# Exploring a minibinder for a Paenibacillus DUF4352 protein

An exposed strand poses a particular chemical problem: a binder has to meet its backbone hydrogen-bonding groups while fitting side chains around it, and any polar group taken out of water needs a new partner. The site on this target, a DUF4352 domain-containing protein from Paenibacillus, offers such a strand, with both hydrophobic and polar residues and with charged loops nearby.

Target sequence: MLRSNQQSDEEKLQKIVTKKNYIVNKVEANLAIHFTIKPEWITKKSKRLNVKVFKVGESEIFLSDVVYRERDIYFSFHTSLNLQEEGRFIFPGDLKQNGVFSTPQEEFLLVTSDHQRLIPSQIGLGPSADFSFGIDLSDQGKIARGFNVQYSGFNQFAYYRKHP

Starting minibinder, 78 residues: MPRRRWYYQRLPRSGIYVIVFIDDDRVTVYVNGRIYAVIALSPDDRPLRIIINVPDFTVTVVLEGDRVTVEIDLRDRR

Predicted complex (target, then binder):
Amino acid sequence: MLRSNQQSDEEKLQKIVTKKNYIVNKVEANLAIHFTIKPEWITKKSKRLNVKVFKVGESEIFLSDVVYRERDIYFSFHTSLNLQEEGRFIFPGDLKQNGVFSTPQEEFLLVTSDHQRLIPSQIGLGPSADFSFGIDLSDQGKIARGFNVQYSGFNQFAYYRKHP
Amino acid sequence: MPRRRWYYQRLPRSGIYVIVFIDDDRVTVYVNGRIYAVIALSPDDRPLRIIINVPDFTVTVVLEGDRVTVEIDLRDRR
């Protein structure tokens, strides 16, 4: 029986950040990610998407879901780390000695096309480097022409395999 | 080592936060740093819905297949 060696980003990341076989260094702190949510992605119904909104190095961020909930519109993002034998990745928080990432305290900055700042109804981090936030339905009219997202809770790390 | 998925959710205005840990055999839900639920996971494909009612808000965690949704409803208007 042949089985492909497919590992999730979570499994590959865990092997890297435990540092048994890898060197991992933070190479950029508080990396600003910036992108725009286009109005055509904000439909009147919940929608699954796969739209790339940001890329830095090998890490890519996709808008994966826009879901209408009882009180908000909830935007969920998948971060693909594309881990290899060496490279760079982004992740929220700081890497601790035990291979666990701290929870960043930075807030998502949401700004409408009319330059109004919105406070998210809810934010989410995880699993892995995924993230999410909600927009109150009371603010739905303010995002009709899209809005800008800015977040600085990610750090960038470089990794490479130790040699015997 | 067991695989553990972790979800952090927060309401920016109130500061209420929820952490959901999902292991192969259980889910643990923290609200503001305290445990409110530890529920054994079955390999059954039925959805698991966890509802935590506290005086000022409700936390709903739904596990369906590989999807996890967390909704925090702040219902106090006083």
């Amino acid at each position: 029986m042949l089985r492909s060696n497919q590992q999730s980003d979570e499994e590959k990341l865990q092997k890297i950040v435990t540092k048994k076989n890898y060197i991992v260094n933070k190479v950029e702190a508080n990396l600003a990610i910036h992108f725009t949510i286009k109005p055509e992605w904000i439909t009147k119904k919940s929608k699954r998407l796969n739209v790339k909104v940001f890329k830095v190095g090998e890490s890519e961020i996709f808008l994966s879901d826009v879901v209408y909930r009882e009180r908000d519109i909830y935007f969920s993002f998948h971060t693909s780390l594309n881990l290899q034998e060496e490279g760079r990745f982004i992740f929220p928080g700081d890497l601790k000695q035990n291979g666990v990432f701290s929870t960043p305290q930075e807030e998502f900055l949401l700004v409408t096309s009319d330059h109004q700042r919105l406070i998210p109804s809810q934010i989410g981090l995880g699993p892995s480097a995924d993230f999410s936030f909600g927009i109150d339905l009371s603010d739905q009219g303010k995002i009709a022409r899209g809005f800008n997202v800015q977040y600085s809770g990610f750090n960038q790390f470089a990794y490479y395999r130790k040699h015997p | 080592m067991p695989r553990r998925r972790w979800y952090y959710q927060r309401l920016p205005r109130s500061g209420i936060y929820v952490i959901v840990f999902i292991d192969d055999d259980r889910v643990t839900v923290y609200v503001n740093g305290r445990i409110y639920a530890v529920i054994a996971l079955s390999p059954d494909d039925r959805p698991l819905r966890i509802i935590i009612n506290v005086p000022d808000f409700t936390v709903t965690v739904v596990l369906e297949g590989d999807r996890v949704t967390v909704e925090i409803d702040l219902r106090d208007r006083r």

Nothing here rests on binding measurements; all structures and outcomes are predicted.

The binder's first strand pairs with target Ile123 and Leu125, and the following loop rests against target Ile119 and Pro120. Its seventh strand meets target Arg69, Arg71 and Gln122. Each design adds one mutation to the best design so far, and that mutation is carried forward only if it comes out ahead.

## Design 1: R13E

What happens when binder Arg13, in the loop after the first strand, becomes glutamate?

Result: R13E is predicted to bind worse. Arginine rests against target Ile119, which glutamate only grazes, and the backbone hydrogen bond from binder Val70 to target Gln122 disappears. The shorter side chain may cover Ile119 less well, although the reversed charge could also matter.

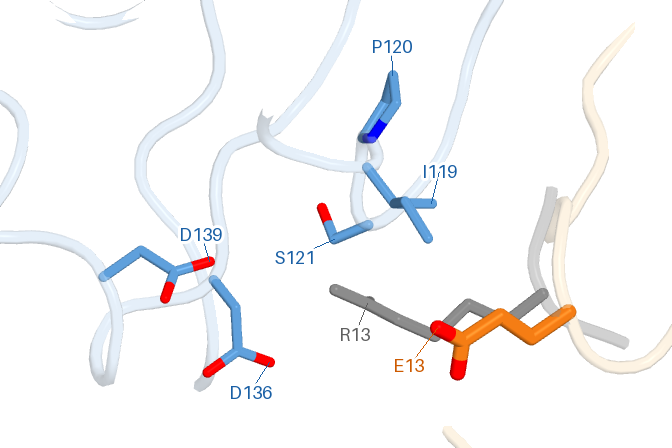
R13E beside target Ile119, Asp136 and Asp139, with the old side chain in gray, the new one in orange and target residues in blue. The close-ups each come from a single predicted structure, whose polar contacts are dashed; the discussion ignores those that don't recur across predictions.

## Design 2: P12I

How does isoleucine fare in place of binder Pro12, in the same loop?

Result: P12I comes out far behind in the prediction. Proline lies against target Pro120 and Gln122. Isoleucine touches target Pro120, Ser121 and Ile123 and adds a backbone hydrogen bond with Ser121, but binder Arg13 leaves target Ile119. Proline's ring probably sets a loop shape worth more than the added contacts.

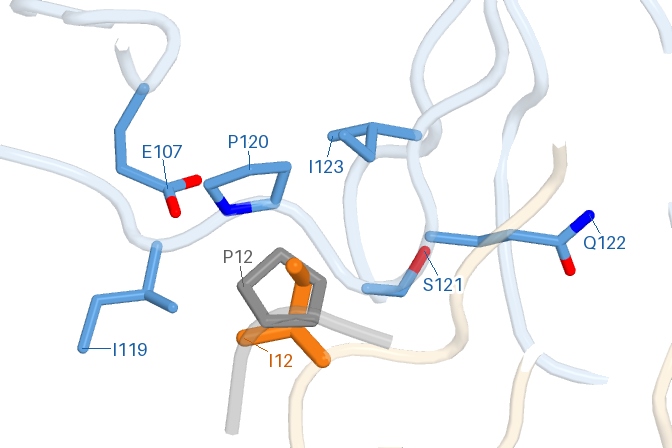
P12I with target Pro120, Ser121, Gln122 and Ile123.

## Design 3: R10W

What follows from replacing Arg10, on the binder's first strand, with tryptophan?

Result: R10W is predicted to be harmless but no better, so arginine stays. The salt bridge to target Glu107 goes, while the ring reaches target Leu125, which binder Tyr8 stops touching. Packing and backbone pairing with target Ile123 persist. New nonpolar contact may roughly repay the lost charge pair.

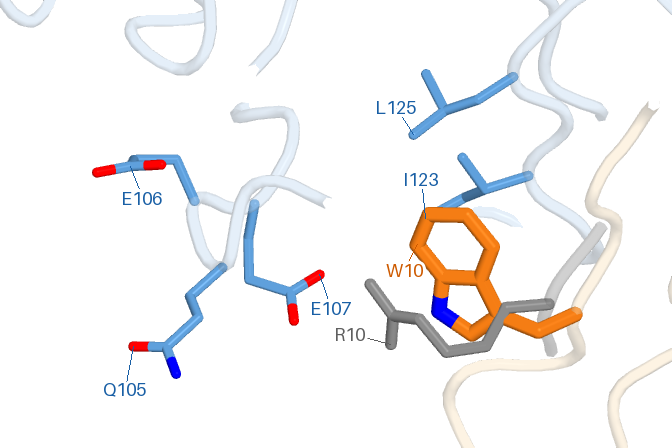
R10W with target Glu107, Ile123 and Leu125.

## Design 4: I72Q

What does polar glutamine do in place of Ile72, on the binder's seventh strand?

Result: I72Q is predicted to be very harmful. Isoleucine sits against target Gln122, whereas the mutant cannot be placed reliably on the target, leaving no new contacts to interpret. A branched hydrophobic side chain may be needed to seat this strand.

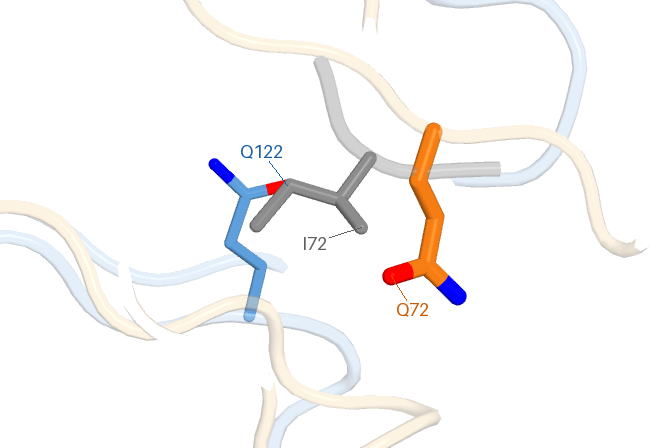
I72Q laid onto the earlier design's pose, beside target Gln122.

## Design 5: L11Y

How does the binder's first strand respond when Leu11 becomes tyrosine?

Result: Predicted binding is much worse with L11Y. Tyrosine keeps leucine's contact with target Gln122 and adds a hydrogen bond to it. However, binder Pro12 and Val70 lose their contacts with Gln122, and binder Arg10 loses its packing against target Ile123. The broad, rigid ring seems to unsettle its neighbours.

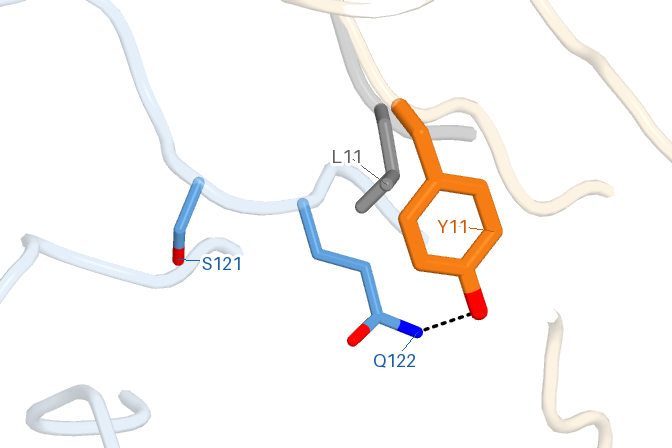
L11Y beside target Ser121 and Gln122.

## Design 6: R75K

Does it matter whether binder position 75, in the loop after the seventh strand, holds arginine or lysine?

Result: R75K comes out about level in the prediction and is not kept. Neither side chain makes lasting contact with the target, which may explain the tolerance. The backbone hydrogen bond between binder Leu74 and target Arg71 is lost without evident cost.

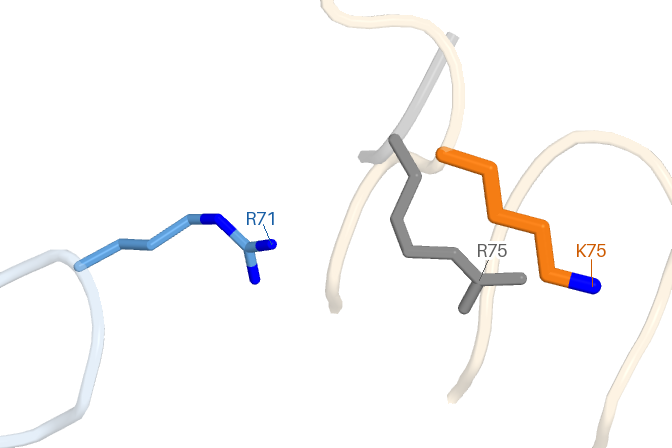
R75K with target Arg71.

## Design 7: I72Y

What if Ile72, on the binder's seventh strand, becomes an aromatic tyrosine?

Result: The prediction puts I72Y far behind. Tyrosine leans on target Gln122 as isoleucine does, and binder Asp73 gains a salt bridge with target Arg71, so the contacts do not explain the drop. Together with I72Q, it suggests that isoleucine's shape and nonpolar character matter here.

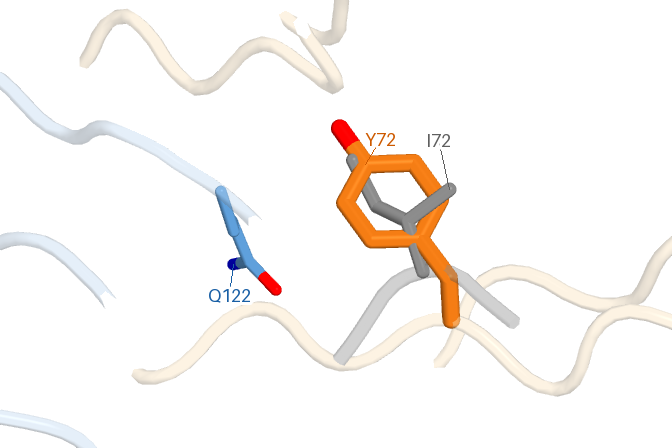
I72Y beside target Gln122.

## Design 8: R13K

How does lysine, also positively charged, compare with Arg13 in the binder's loop?

Result: R13K is predicted to be harmful. Both side chains lie against target Ile119, so the contacts show no clear cause. Positive charge alone is apparently insufficient, and arginine's longer reach or flat guanidinium group may suit this surface better.

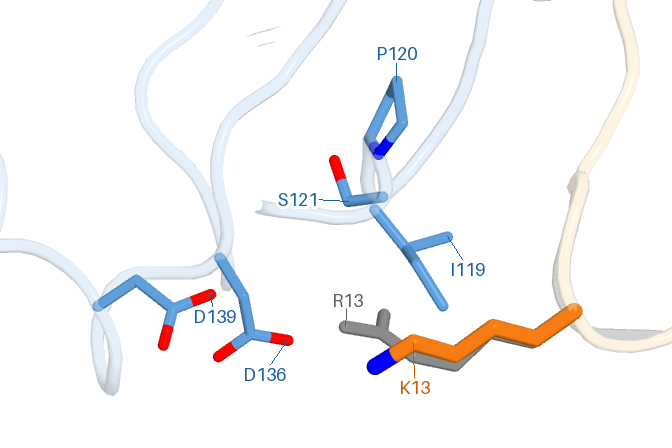
R13K with target Ile119, Asp136 and Asp139.

## Design 9: D73Q

What comes of exchanging Asp73, on the binder's seventh strand, for neutral glutamine?

Result: D73Q comes out ahead in the prediction and is carried forward. Aspartate only brushes target Arg71, whereas glutamine forms a hydrogen bond with target Glu70. Binder Glu71 also gains a salt bridge to target Arg69. A longer, uncharged side chain that can donate a hydrogen bond plausibly suits the acidic Glu70 better than another carboxylate does.

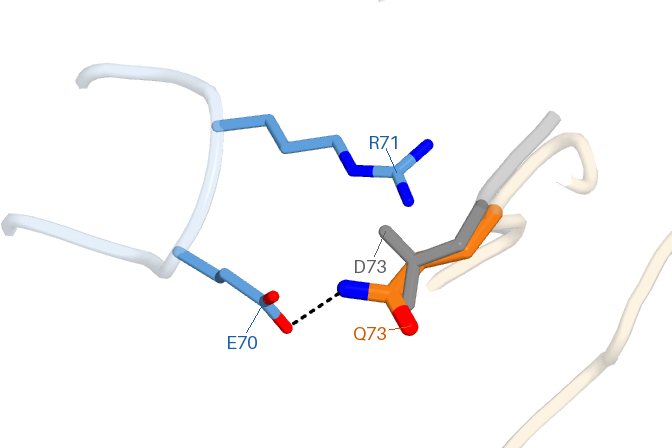
D73Q with target Glu70 and Arg71.

## Design 10: W6R

With Gln73 in place, what is the effect of changing Trp6, on the binder's first strand, to arginine?

Result: W6R is predicted to bind better, and it joins D73Q in the best design so far. Tryptophan merely skims target Phe101, Thr103 and the stretch from Leu125 to Pro127. Arginine makes a hydrogen bond to Thr103, and binder Arg5 settles against target Pro127. A flexible donor with a definite partner appears more useful here than a large, loosely placed ring.

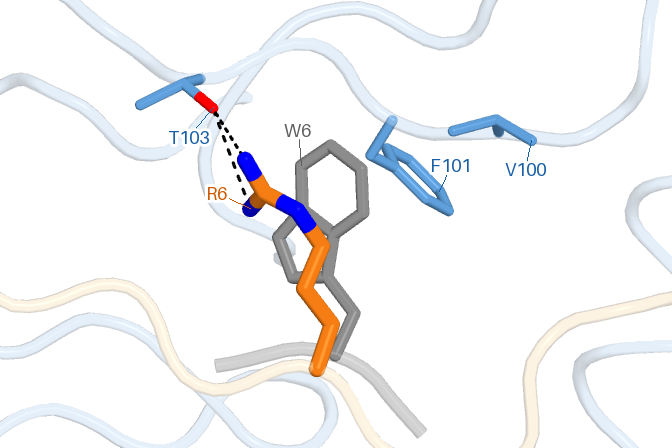
W6R with target Val100, Phe101 and Thr103.

## Design 11: P12V

How does valine, smaller than isoleucine, perform in place of Pro12 in the binder's loop?

Result: P12V is predicted to bind much worse. Proline's fit against target Pro120 and Gln122 gives way to a complex with no dependable arrangement. Both branched replacements fare badly, which supports the inference that proline's backbone constraint is what counts.

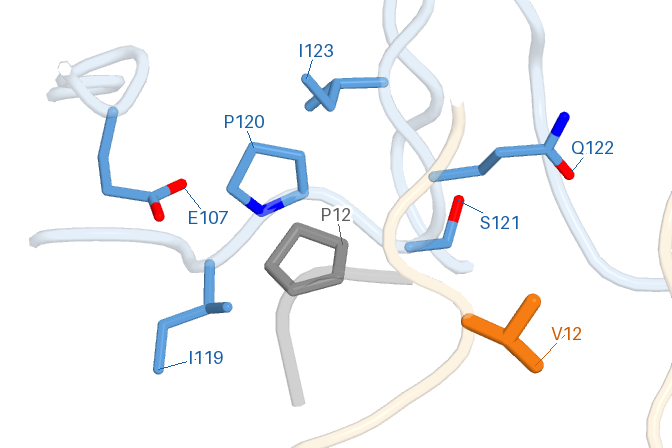
P12V laid onto the earlier design's pose, near target Pro120, Ser121 and Gln122.

## Design 12: V70A

What happens when Val70, on the binder's seventh strand, is trimmed to alanine?

Result: V70A falls far behind in the prediction. The backbone hydrogen bonds to target Arg69 and Gln122 remain, so the contacts leave this unexplained. Valine generally favors strands more than alanine does, and it may support the binder's own fold.

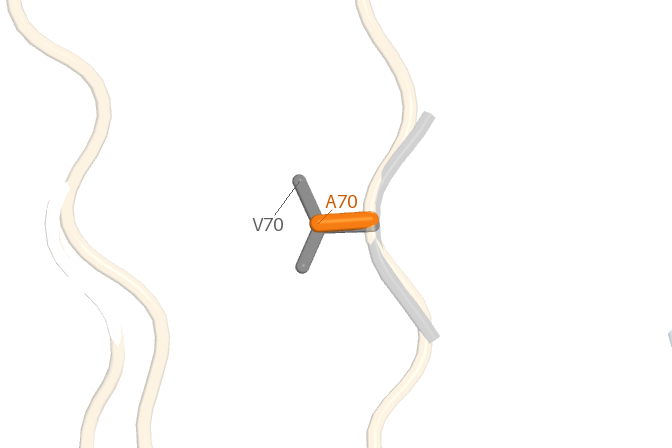
V70A, with no target residue near enough to be drawn.

## Design 13: R13P

What does a second proline in the binder's loop do, replacing Arg13?

Result: R13P comes out behind in the prediction. Position 13 loses target Ile119 and finds no other stable partner. Binder Pro12 also leaves target Pro120, and the salt bridge between binder Glu71 and target Arg69 opens. Proline probably lacks the necessary reach and may redirect the loop.

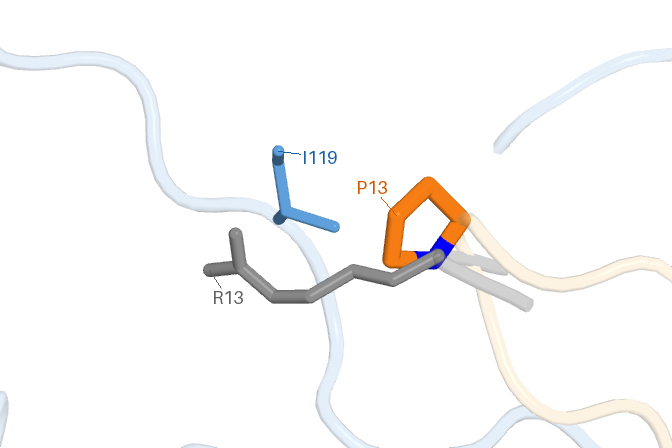
R13P beside target Ile119.

## Design 14: E71A

How does the design fare with alanine instead of Glu71 on the binder's seventh strand?

Result: E71A leaves predicted binding about the same and is not adopted. Glutamate packs against target Arg69 and forms a salt bridge with it, but also lies near the negative target Asp72. Alanine makes only glancing contact with target Arg69 and Gln122. Losing an attraction and a repulsion together may cancel out.

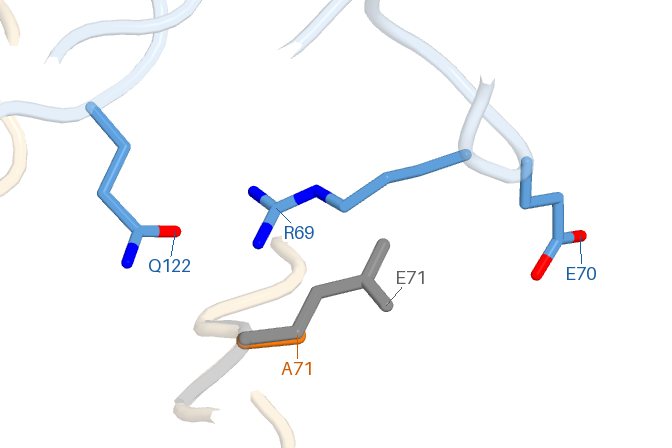
E71A with target Arg69, Glu70 and Gln122.

## Design 15: L11R

What if Leu11, on the binder's first strand, becomes a charged arginine?

Result: L11R is predicted to be harmless, with no gain, so leucine stays. Packing against target Gln122 is traded for a hydrogen bond to the backbone of target Ser121, and binder Glu71 loses its salt bridge. Flexible arginine may adapt to a space that tyrosine's ring fits poorly.

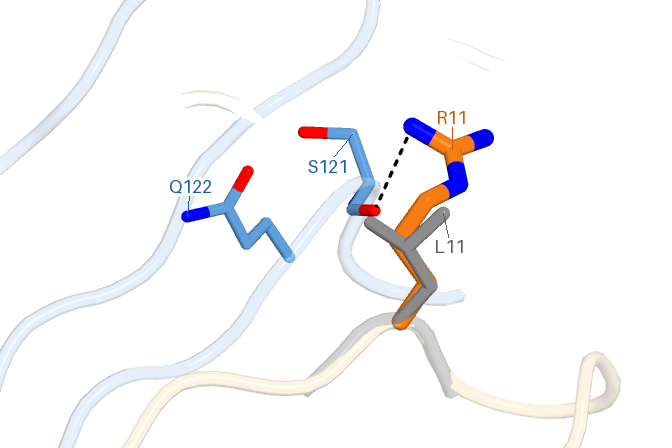
L11R beside target Ser121 and Gln122.

## Design 16: I16V

What follows from shortening Ile16, on the binder's second strand, to valine?

Result: The prediction is essentially unchanged by I16V, which is not kept. Neither residue touches the target consistently, and both suit a strand. The salt bridge from binder Glu71 to target Arg69 again disappears, suggesting that it contributes little overall.

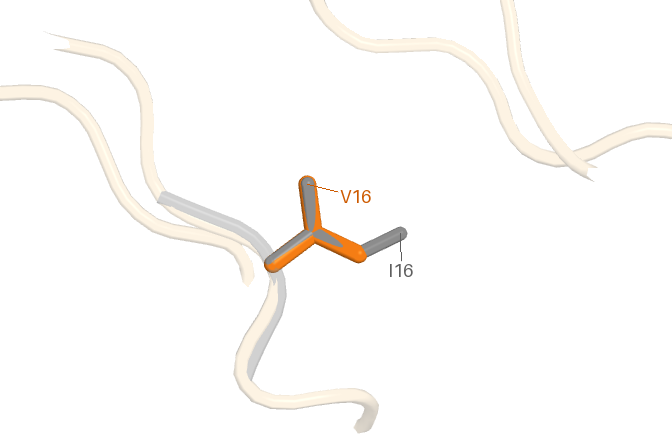
I16V, with no target residue close enough to appear.

## Design 17: Q9F

How does phenylalanine compare with Gln9 on the binder's first strand?

Result: Q9F comes out about even in the prediction, so glutamine stays. Hydrogen bonds to target Tyr74 and Gln122 are replaced by packing against target Gly124. Glycine leaves its backbone accessible to a flat ring, which may make up for the lost polar contacts.

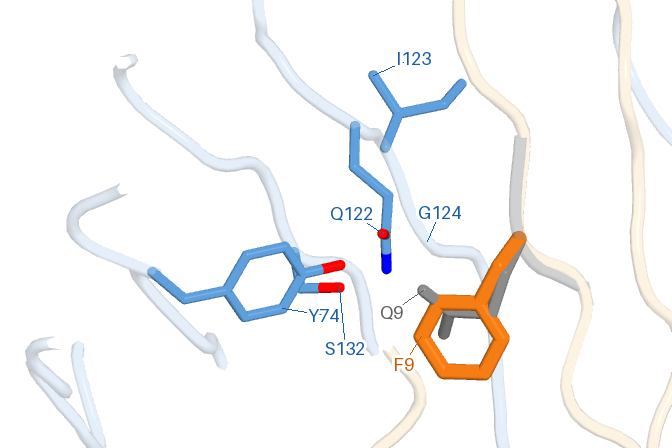
Q9F with target Tyr74, Gln122 and Gly124.

## The design with W6R and D73Q

The best design overall is Design 10, which carries W6R and D73Q. It comes out far ahead of the starting design in the prediction, and its interface is modelled with confidence.

Final sequence: MPRRRRYYQRLPRSGIYVIVFIDDDRVTVYVNGRIYAVIALSPDDRPLRIIINVPDFTVTVVLEGDRVTVEIQLRDRR

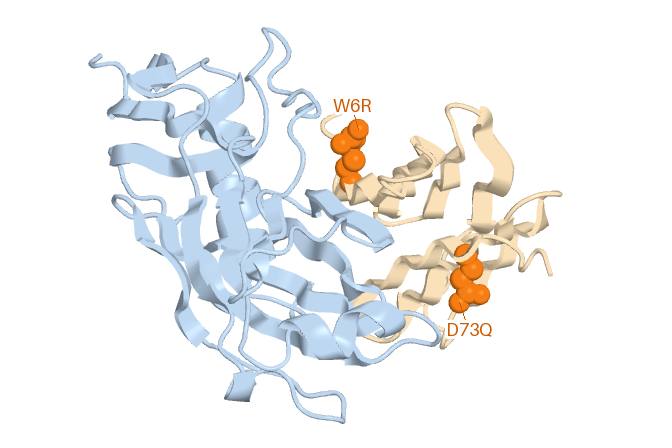
The whole final complex, with the target in pale blue, the binder in pale orange and the side chains changed by W6R and D73Q as orange spheres.

## What this target wants from a binder

The predictions favor a strand that pairs through binder positions 8 and 10 with the backbone of target Leu125 and Ile123. In the following loop they favor proline at 12, against target Pro120 and Gln122, and arginine at 13, against target Ile119. On the binder's seventh strand, the branched hydrophobic Val70 and Ile72 are strongly preferred to the replacements tried.

The predicted gains come where faint contacts give way to hydrogen bonds: arginine at binder position 6 for target Thr103, and glutamine at 73 for target Glu70. Other binder positions allow a choice, at least one at a time: glutamine or phenylalanine at 9, arginine or tryptophan at 10, leucine or arginine at 11, and glutamate or alanine at 71.

The predictions argue against replacing binder Pro12 or Arg13, shrinking Val70 to alanine, or placing tyrosine at 11 and glutamine or tyrosine at 72. An added hydrogen bond or salt bridge is no guarantee of better predicted binding, so each is best weighed against what the surrounding residues lose.